Designing a nanobody against a bacterial carrier domain

The target is a bacterial carrier domain-containing protein, possibly just one domain of it: MPDARNLERLLTTLFSEQLNVQVPSVETDLIETGLVDSLTFVEFLAQLEEGFGIQVSLEDLEIDHFRTISRIAGFIATKTRHLAAEAPAKLRA

The starting nanobody, numbered sequentially along its chain: DVQLQASGGGSVQAGGSLRLSCVASQNLSDNNLRGWYRQVPGSQRERVALIWTEIKTVAGSVEGRFTISRDNAKNSIYLQMNNLKPEDSAVYYCRALDERIYWGQGTQVTVSS

Here is the predicted structure of the unmutated complex.
């Protein structure tokens, strides 16, 4: 399982390199600060999906999931747990 | 600086197989996210496969045919491509998401019917 610090590090890189957004801390409110606004939100989601191989459904679209890098990391960890759970050898020694 | 070198492309008949390799010139951090993307001229790059720790994903169009794997001792990832189809023809690029985003130069895959 990737840990939260590693996910936050990878997300910080993605923001900086792909979205050209320098996020000062993993707790910075991306919405309130305007670092991610409504015009760029769709591109941001597309980059998460392509960068981490996850899908964001309409049921996932709660703004609080995406307010901070820390919260995005938790969301990705939840999405990727389903993929790791499809490896039954890890569950049955 | 880190450089990614992709290799293993070539021409093959439909139904054939190829194995791509991508070597990083320096050790990347543990738990970096690596992957393969492909691009046909005039189109955007599309994701083919990602590997991140023990998690592996492939695009739906290649599910059951392509497998991604990693050898951390060699700083390498691989893409095993089986039952190739003409629509798989593209330039394949490897990528690493780590301290930076690194891209390889690409390796051409051409599948003839």
């Amino acid at each position: 399982m990737p840990d939260a610090r590693n996910l936050e590090r990878l997300l910080t890189t993605l923001f900086s390199e792909q979205l050209n957004v320098q996020v000062p801390s993993v707790e910075t409110d991306l919405i309130e600060t305007g670092l991610v606004d409504s015009l760029t939100f769709v591109e941001f989601l597309a980059q998460l999906e392509e960068g981490f191989g996850i899908q964001v459904s309409l049921e996932d679209l709660e703004i609080d999931h995406f307010r901070t890098i820390s919260r995005i990391a938790g969301f990705i960890a939840t999405k990727t747990r389903h993929l790791a759970a499809e490896a039954p050898a890890k569950l049955r020694a | 600086d880190v450089q990614l070198q992709a290799s293993g492309g070539g021409s093959v008949q439909a139904g054939g197989s190829l194995r791509l390799s991508c070597v990083a010139s320096q050790n990347l951090s543990d738990n970096n996210l690596r992957g393969w993307y492909r691009q046909v001229p005039g189109s955007q790059r599309e994701r083919v496969a990602l590997i991140w720790t023990e998690i592996k994903t492939v695009a739906g169009s290649v599910e059951g045919r392509f497998t991604i794997s990693r050898d951390n001792a060699k700083n390498s990832i691989y893409l095993q491509m089986n039952n190739l189809k003409p629509e798989d023809s593209a330039v394949y690029y490897c990528r690493a998401l780590d301290e930076r985003i690194y891209w390889g130069q690409g390796t051409q895959v051409t599948v003839s019917s």

All structures and outcomes here are computed predictions, unverified by experiment.

Problem: Does L33K/L50M leave binding intact?

Solution: No, predicted binding suffers greatly, and no reliable pose emerges. In the parent, Leu33 in CDR1 and Leu50 in CDR2 both rest against the target's Phe52. A charged lysine probably suits that greasy surface poorly, though methionine may share the blame.

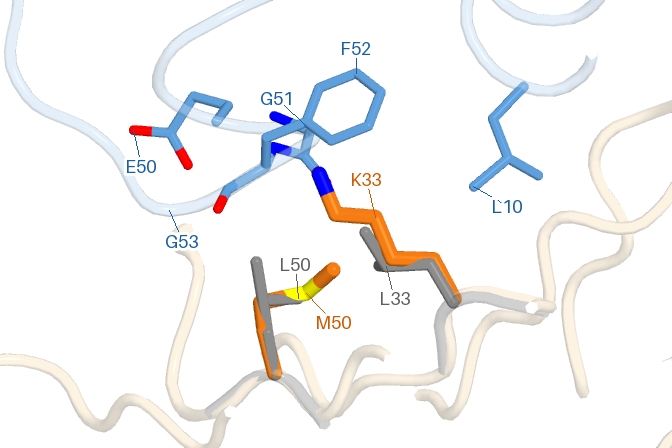
L33K/L50M laid onto the parent's pose near target Leu10 and Phe52, with old side chains gray, new ones orange and target residues blue. Here and below, any dashes link polar atoms that lie close in one sampled model; a bond that most other predictions lack is treated as absent in the text.

Problem: Might E54D/R100H make the nanobody a weaker binder?

Solution: It is predicted to be stronger, in fact. In CDR2, Asp54 keeps glutamate's hydrogen bond to the target's Met1 backbone. In CDR3, His100 trades arginine's salt bridge with target Glu17 for a hydrogen bond, and the neighbouring Ile101 backbone now bonds to Glu17 too. The compact histidine may let the loop settle closer. Both mutations carry forward.

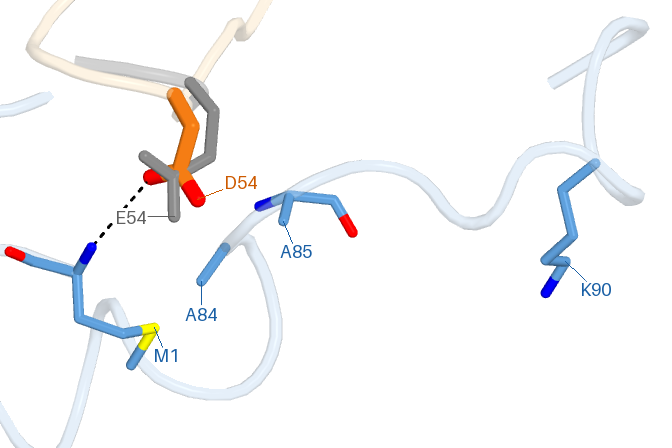
E54D with target Met1, Ala84, Ala85 and Lys90.

Problem: Where does W52D/L97F stand relative to the parent?

Solution: Far behind in predicted binding, without a dependable pose. Trp52 in CDR2 covers the target's Pro2, Leu7, Phe52, Ile76 and Thr80, while Leu97 in CDR3 meets its Leu10 and Thr13. Aspartate would put charge on a largely hydrophobic patch, and phenylalanine may crowd the other site.

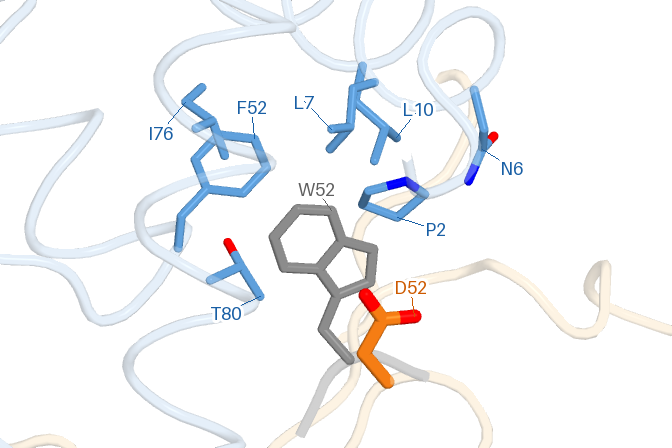
W52D among target Pro2, Leu7, Phe52, Ile76 and Thr80.

Problem: Does binding survive S29L/R95S?

Solution: The model predicts severe impairment and finds no trustworthy pose. Ser29 in CDR1 hydrogen-bonds to the target's Arg9, and Arg95 in CDR3 to its Gly51 backbone. Leucine's side chain cannot hydrogen-bond, and serine is probably too short to replace arginine.

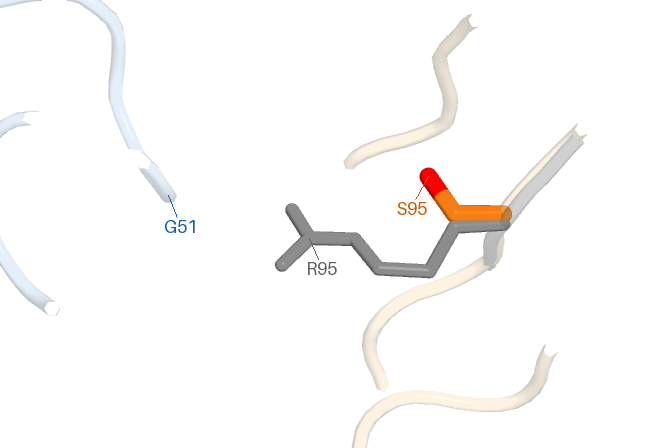
R95S laid onto the parent's pose beside target Gly51.

Problem: Would L33I/E99D weaken the binder?

Solution: No, predicted binding improves. Ile33 keeps leucine's contact with target Phe52 and also reaches Leu10, suggesting that its branching fits this hydrophobic surface better. In CDR3, Glu99 had a backbone hydrogen bond to target Thr13, whereas Asp99 only grazes Arg9, Thr13 and Glu17. Both mutations join the parent, although their contributions cannot be separated.

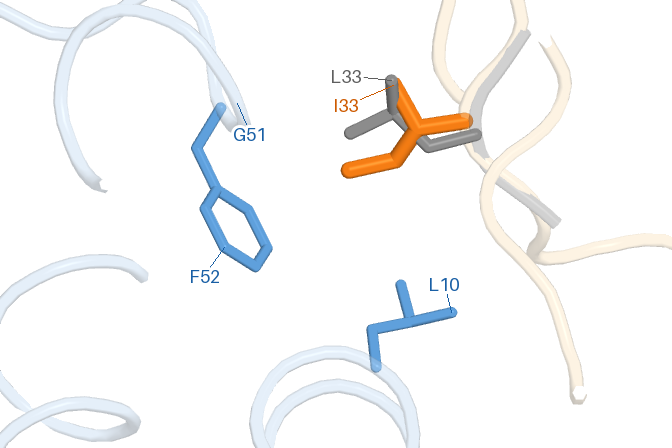
L33I with target Leu10, Gly51 and Phe52.

Problem: How does K56L/L97F compare with the parent?

Solution: It is predicted to trail badly. Lys56 in CDR2 has no steady contact, and leucine merely brushes target Leu91. Phe97 keeps leucine's contacts with target Leu10, Thr13 and Phe52 and adds Leu14 and Gly51. However, the nanobody's Ile101 loses its packing against Leu14 and Glu17, so the ring may be displacing a useful neighbour.

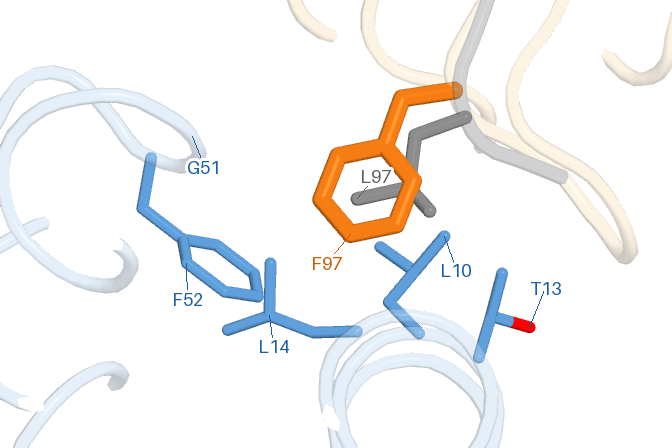
L97F among target Leu10, Thr13, Leu14, Gly51 and Phe52.

Problem: Does K56R/D98Y preserve binding?

Solution: No, predicted binding falls sharply, leaving no convincing pose. Arginine conserves the charge at position 56, which has no steady partner. Asp98 in CDR3, however, forms a salt bridge with the target's Arg9 and a backbone hydrogen bond to its Thr13. Tyrosine removes that charge, the likelier cause.

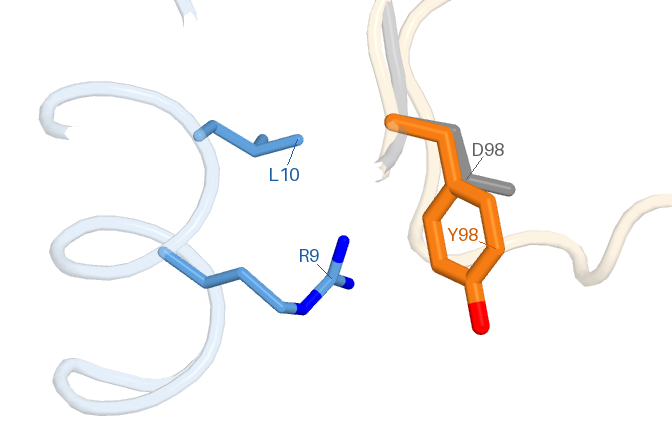
D98Y beside target Arg9 and Leu10.

Problem: Might L97F/D98G give a weaker binder?

Solution: Yes, much weaker by prediction, with no settled pose. Phenylalanine again adds bulk where Leu97 meets target Leu10, Thr13 and Phe52. Glycine removes the salt bridge to Arg9 and may loosen the loop. Either could be responsible.

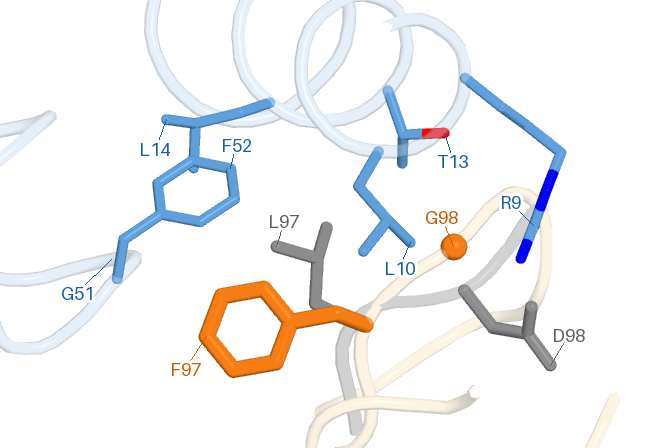
L97F/D98G laid onto the parent's pose near target Arg9, Leu10, Thr13 and Phe52.

Problem: Where does W52M/D54Y stand against the parent?

Solution: Far behind in the prediction. Of tryptophan's broad target patch, Met52 retains only Pro2. Position 54 has no steady contact in this parent or with tyrosine. The pose shifts, and the nanobody's framework Arg47 and CDR3 Ile101 lose hold of target Glu50 and Leu14 respectively.

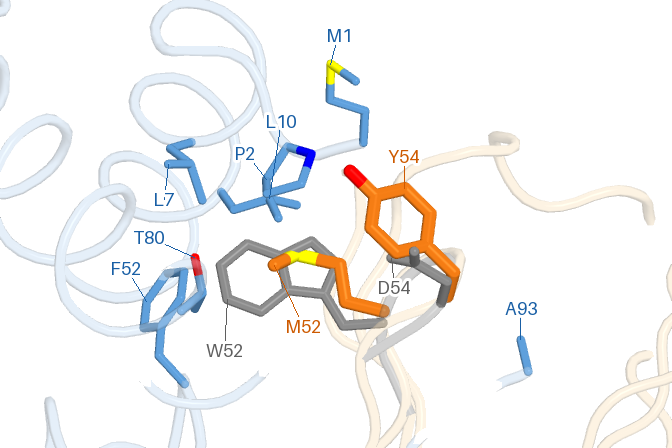
W52M/D54Y with target Met1, Pro2, Leu7, Phe52 and Thr80.

Problem: Does W52M/K56L leave binding intact?

Solution: Yes, predicted binding is essentially untouched, and the parent stays. Met52 again keeps only target Pro2, while Leu56 skims Lys90 and Leu91. The contacts do not explain this tolerance. Tryptophan appears replaceable here, which casts suspicion on Tyr54, or its pairing with Met52, in the previous round.

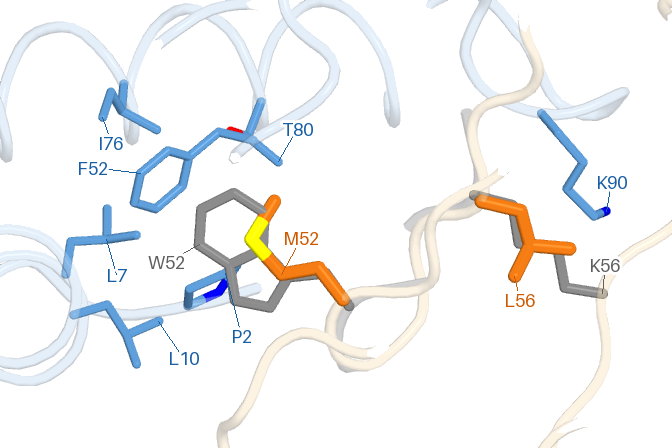
W52M/K56L with target Pro2, Leu7, Phe52, Thr80 and Lys90.

Problem: Could I55Y/T57Y weaken the binder?

Solution: Yes, greatly, the model predicts. In CDR2, Ile55 touches target Thr80 and Thr57 touches Leu83. Tyr55 reaches both and hydrogen-bonds to the target's Gly53 backbone, while Tyr57 moves onto Gly53. Meanwhile the nanobody's Arg95 loses its bond to Gly51, and Ile101 loses Leu14. The rings may gain local contacts by disturbing the wider fit.

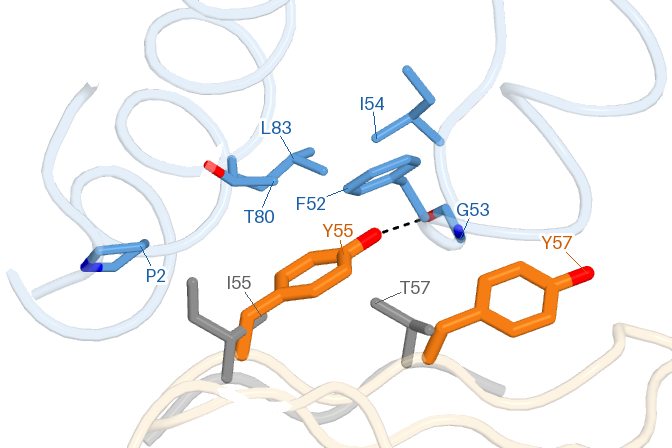
I55Y/T57Y near target Gly53, Thr80 and Leu83.

Problem: Where does H100Y/I101L fall relative to the parent?

Solution: Far behind in computed binding, with no credible pose. His100 hydrogen-bonds to target Glu17, while Ile101 lies against Leu14, Glu17 and Gln18 and bonds to Glu17 through its backbone. A longer ring or different branching could upset this close arrangement.

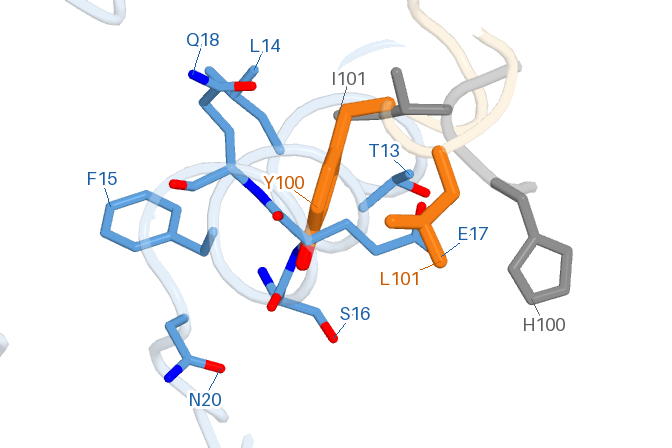
H100Y/I101L laid onto the parent's pose near target Leu14, Glu17 and Gln18.

Problem: Does binding withstand I33L/D98L?

Solution: No, the predicted loss is large and the pose uncertain. Leu33 was compatible with a pose in earlier parents, although it lacked isoleucine's contact with target Leu10. Suspicion therefore falls mainly on Leu98, which resembles aspartate in shape but cannot pair with the target's Arg9.

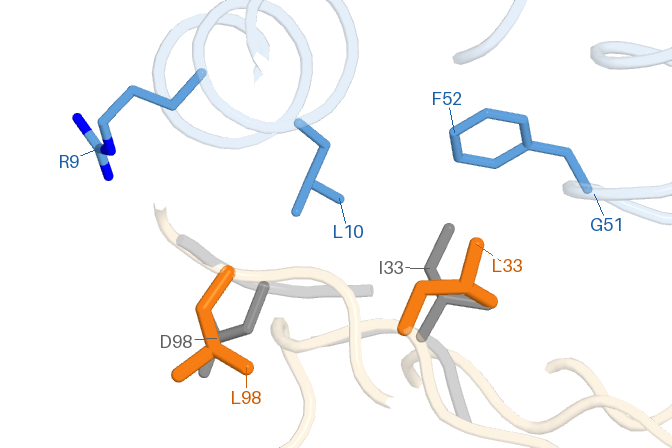
I33L/D98L with target Arg9, Leu10 and Phe52.

Problem: Might N31Y/T57Y make a weaker binder?

Solution: Yes, a far weaker one by prediction. In CDR1, Tyr31 keeps asparagine's packing on target Asn6 and adds Leu10, but loses the backbone hydrogen bond to Asn6. Tyr57 touches Leu83 as threonine did, and the nanobody's Arg47 swaps its bond to Glu50 for one to Glu49. These modest changes do not fully explain the drop.

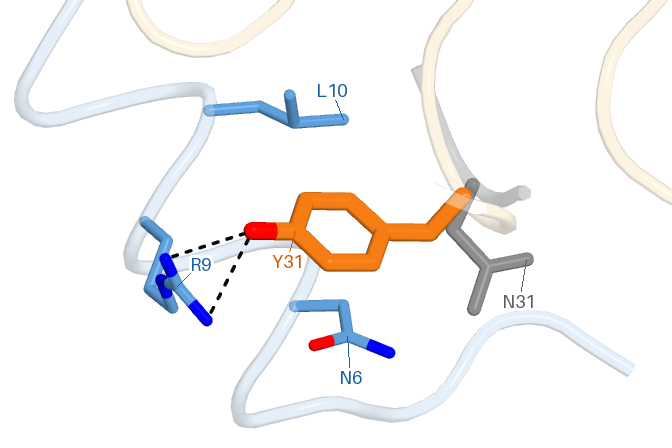
N31Y beside target Asn6, Arg9 and Leu10.

Problem: How does D98H/I101F stand against the parent?

Solution: It is predicted to lag far behind, and no firm pose appears. Histidine cannot supply aspartate's negative charge to target Arg9, and phenylalanine may be too bulky for Ile101's place beside Leu14, Glu17 and Gln18.

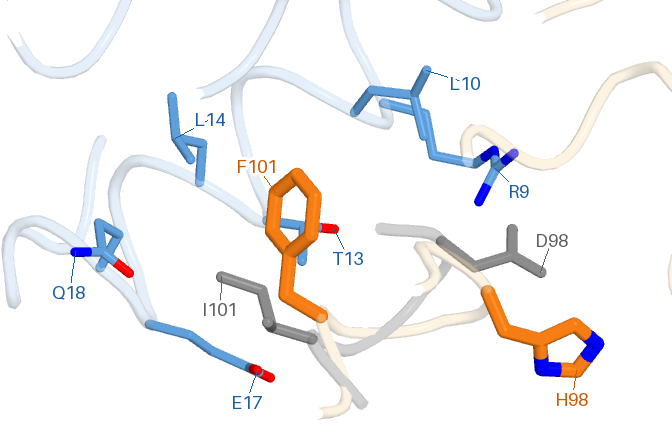
D98H/I101F laid onto the parent's pose near target Arg9, Leu14, Glu17 and Gln18.

Problem: Does L50G/L97M keep binding intact?

Solution: No, it greatly impairs predicted binding. Gly50 gives up leucine's contact with target Phe52. Met97 keeps Thr13 and gains Leu14, but leaves Leu10 and Phe52. Hydrogen bonds also vanish between the nanobody's Asn31 and target Asn6, and from its Tyr37 and Arg47 to Glu50. Uncovering Phe52 from both sides plausibly unsettles the interface.

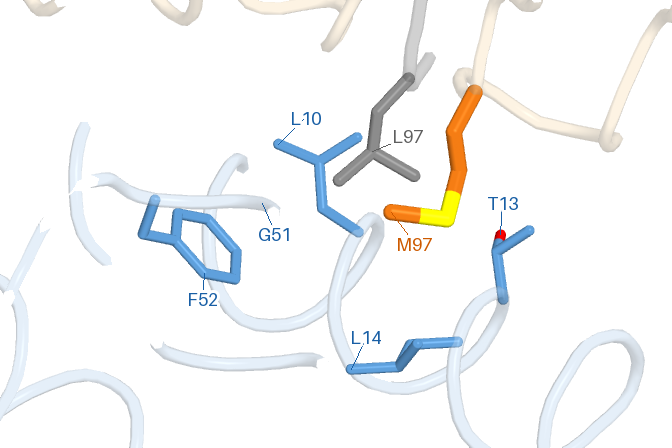
L97M among target Leu10, Thr13, Leu14 and Phe52.

Problem: Would I33L/H100R weaken the binder?

Solution: Yes, predicted binding declines. Leu33 retains target Phe52 but loses Leu10. Arg100 lies against Glu17 without histidine's hydrogen bond or a salt bridge, and the nanobody's Ile101 loses Leu14. Restoring these starting residues while keeping Asp54 and Asp99 suggests that Ile33, His100 or both contribute to the earlier gains.

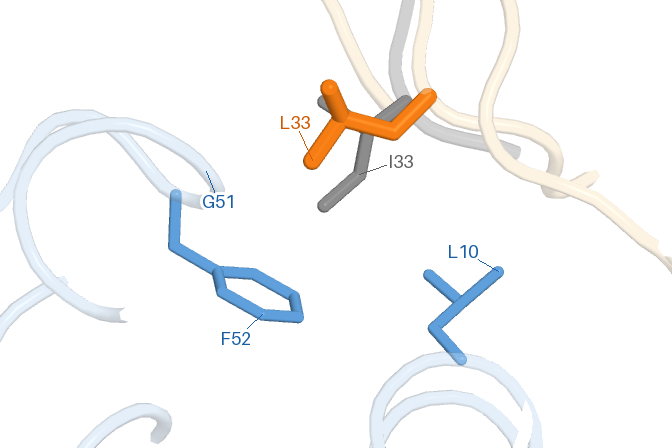
I33L with target Leu10, Gly51 and Phe52.

The best design carries L33I/E54D/E99D/R100H. It is predicted to bind far better than the start, with moderate confidence in the modelled interface.

Its sequence is: DVQLQASGGGSVQAGGSLRLSCVASQNLSDNNIRGWYRQVPGSQRERVALIWTDIKTVAGSVEGRFTISRDNAKNSIYLQMNNLKPEDSAVYYCRALDDHIYWGQGTQVTVSS

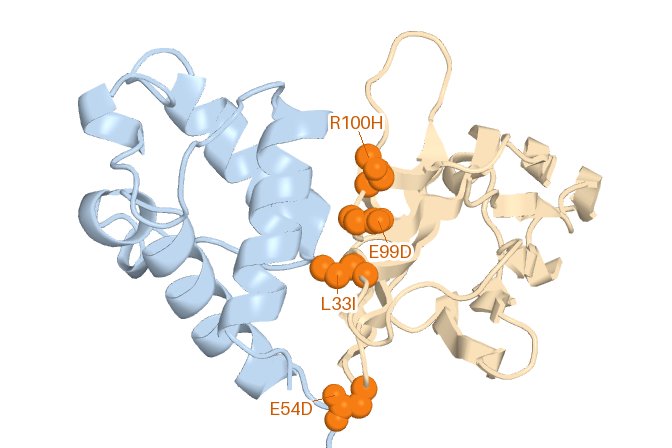
The final complex, with the target pale blue, the nanobody pale orange and the changed side chains as orange spheres.

What, then, does this target want? The predictions favor aliphatic side chains around its Phe52 and Leu10, supplied by the nanobody's Ile33, Leu50 and Leu97. Trp52 covers the adjoining hydrophobic patch, although methionine is tolerated in one pairing. Around this core they favor a negative charge at position 98 facing target Arg9, and His100 with Ile101 against Glu17 and Leu14. The nanobody's Ser29 and Asn31 provide hydrogen bonds to Arg9 and Asn6, while its Tyr37, Arg47 and Arg95 hold the target's Glu50 and Gly51.

Because every mutation comes in a pair, the warnings are inferences. The predictions argue against charge at nanobody positions 33 and 52, losing Asp98, shrinking Leu50 or Arg95, and adding large aromatic rings at 31, 54, 55, 57, 97, 100 or 101. They favor modest changes in shape that preserve the surrounding contacts.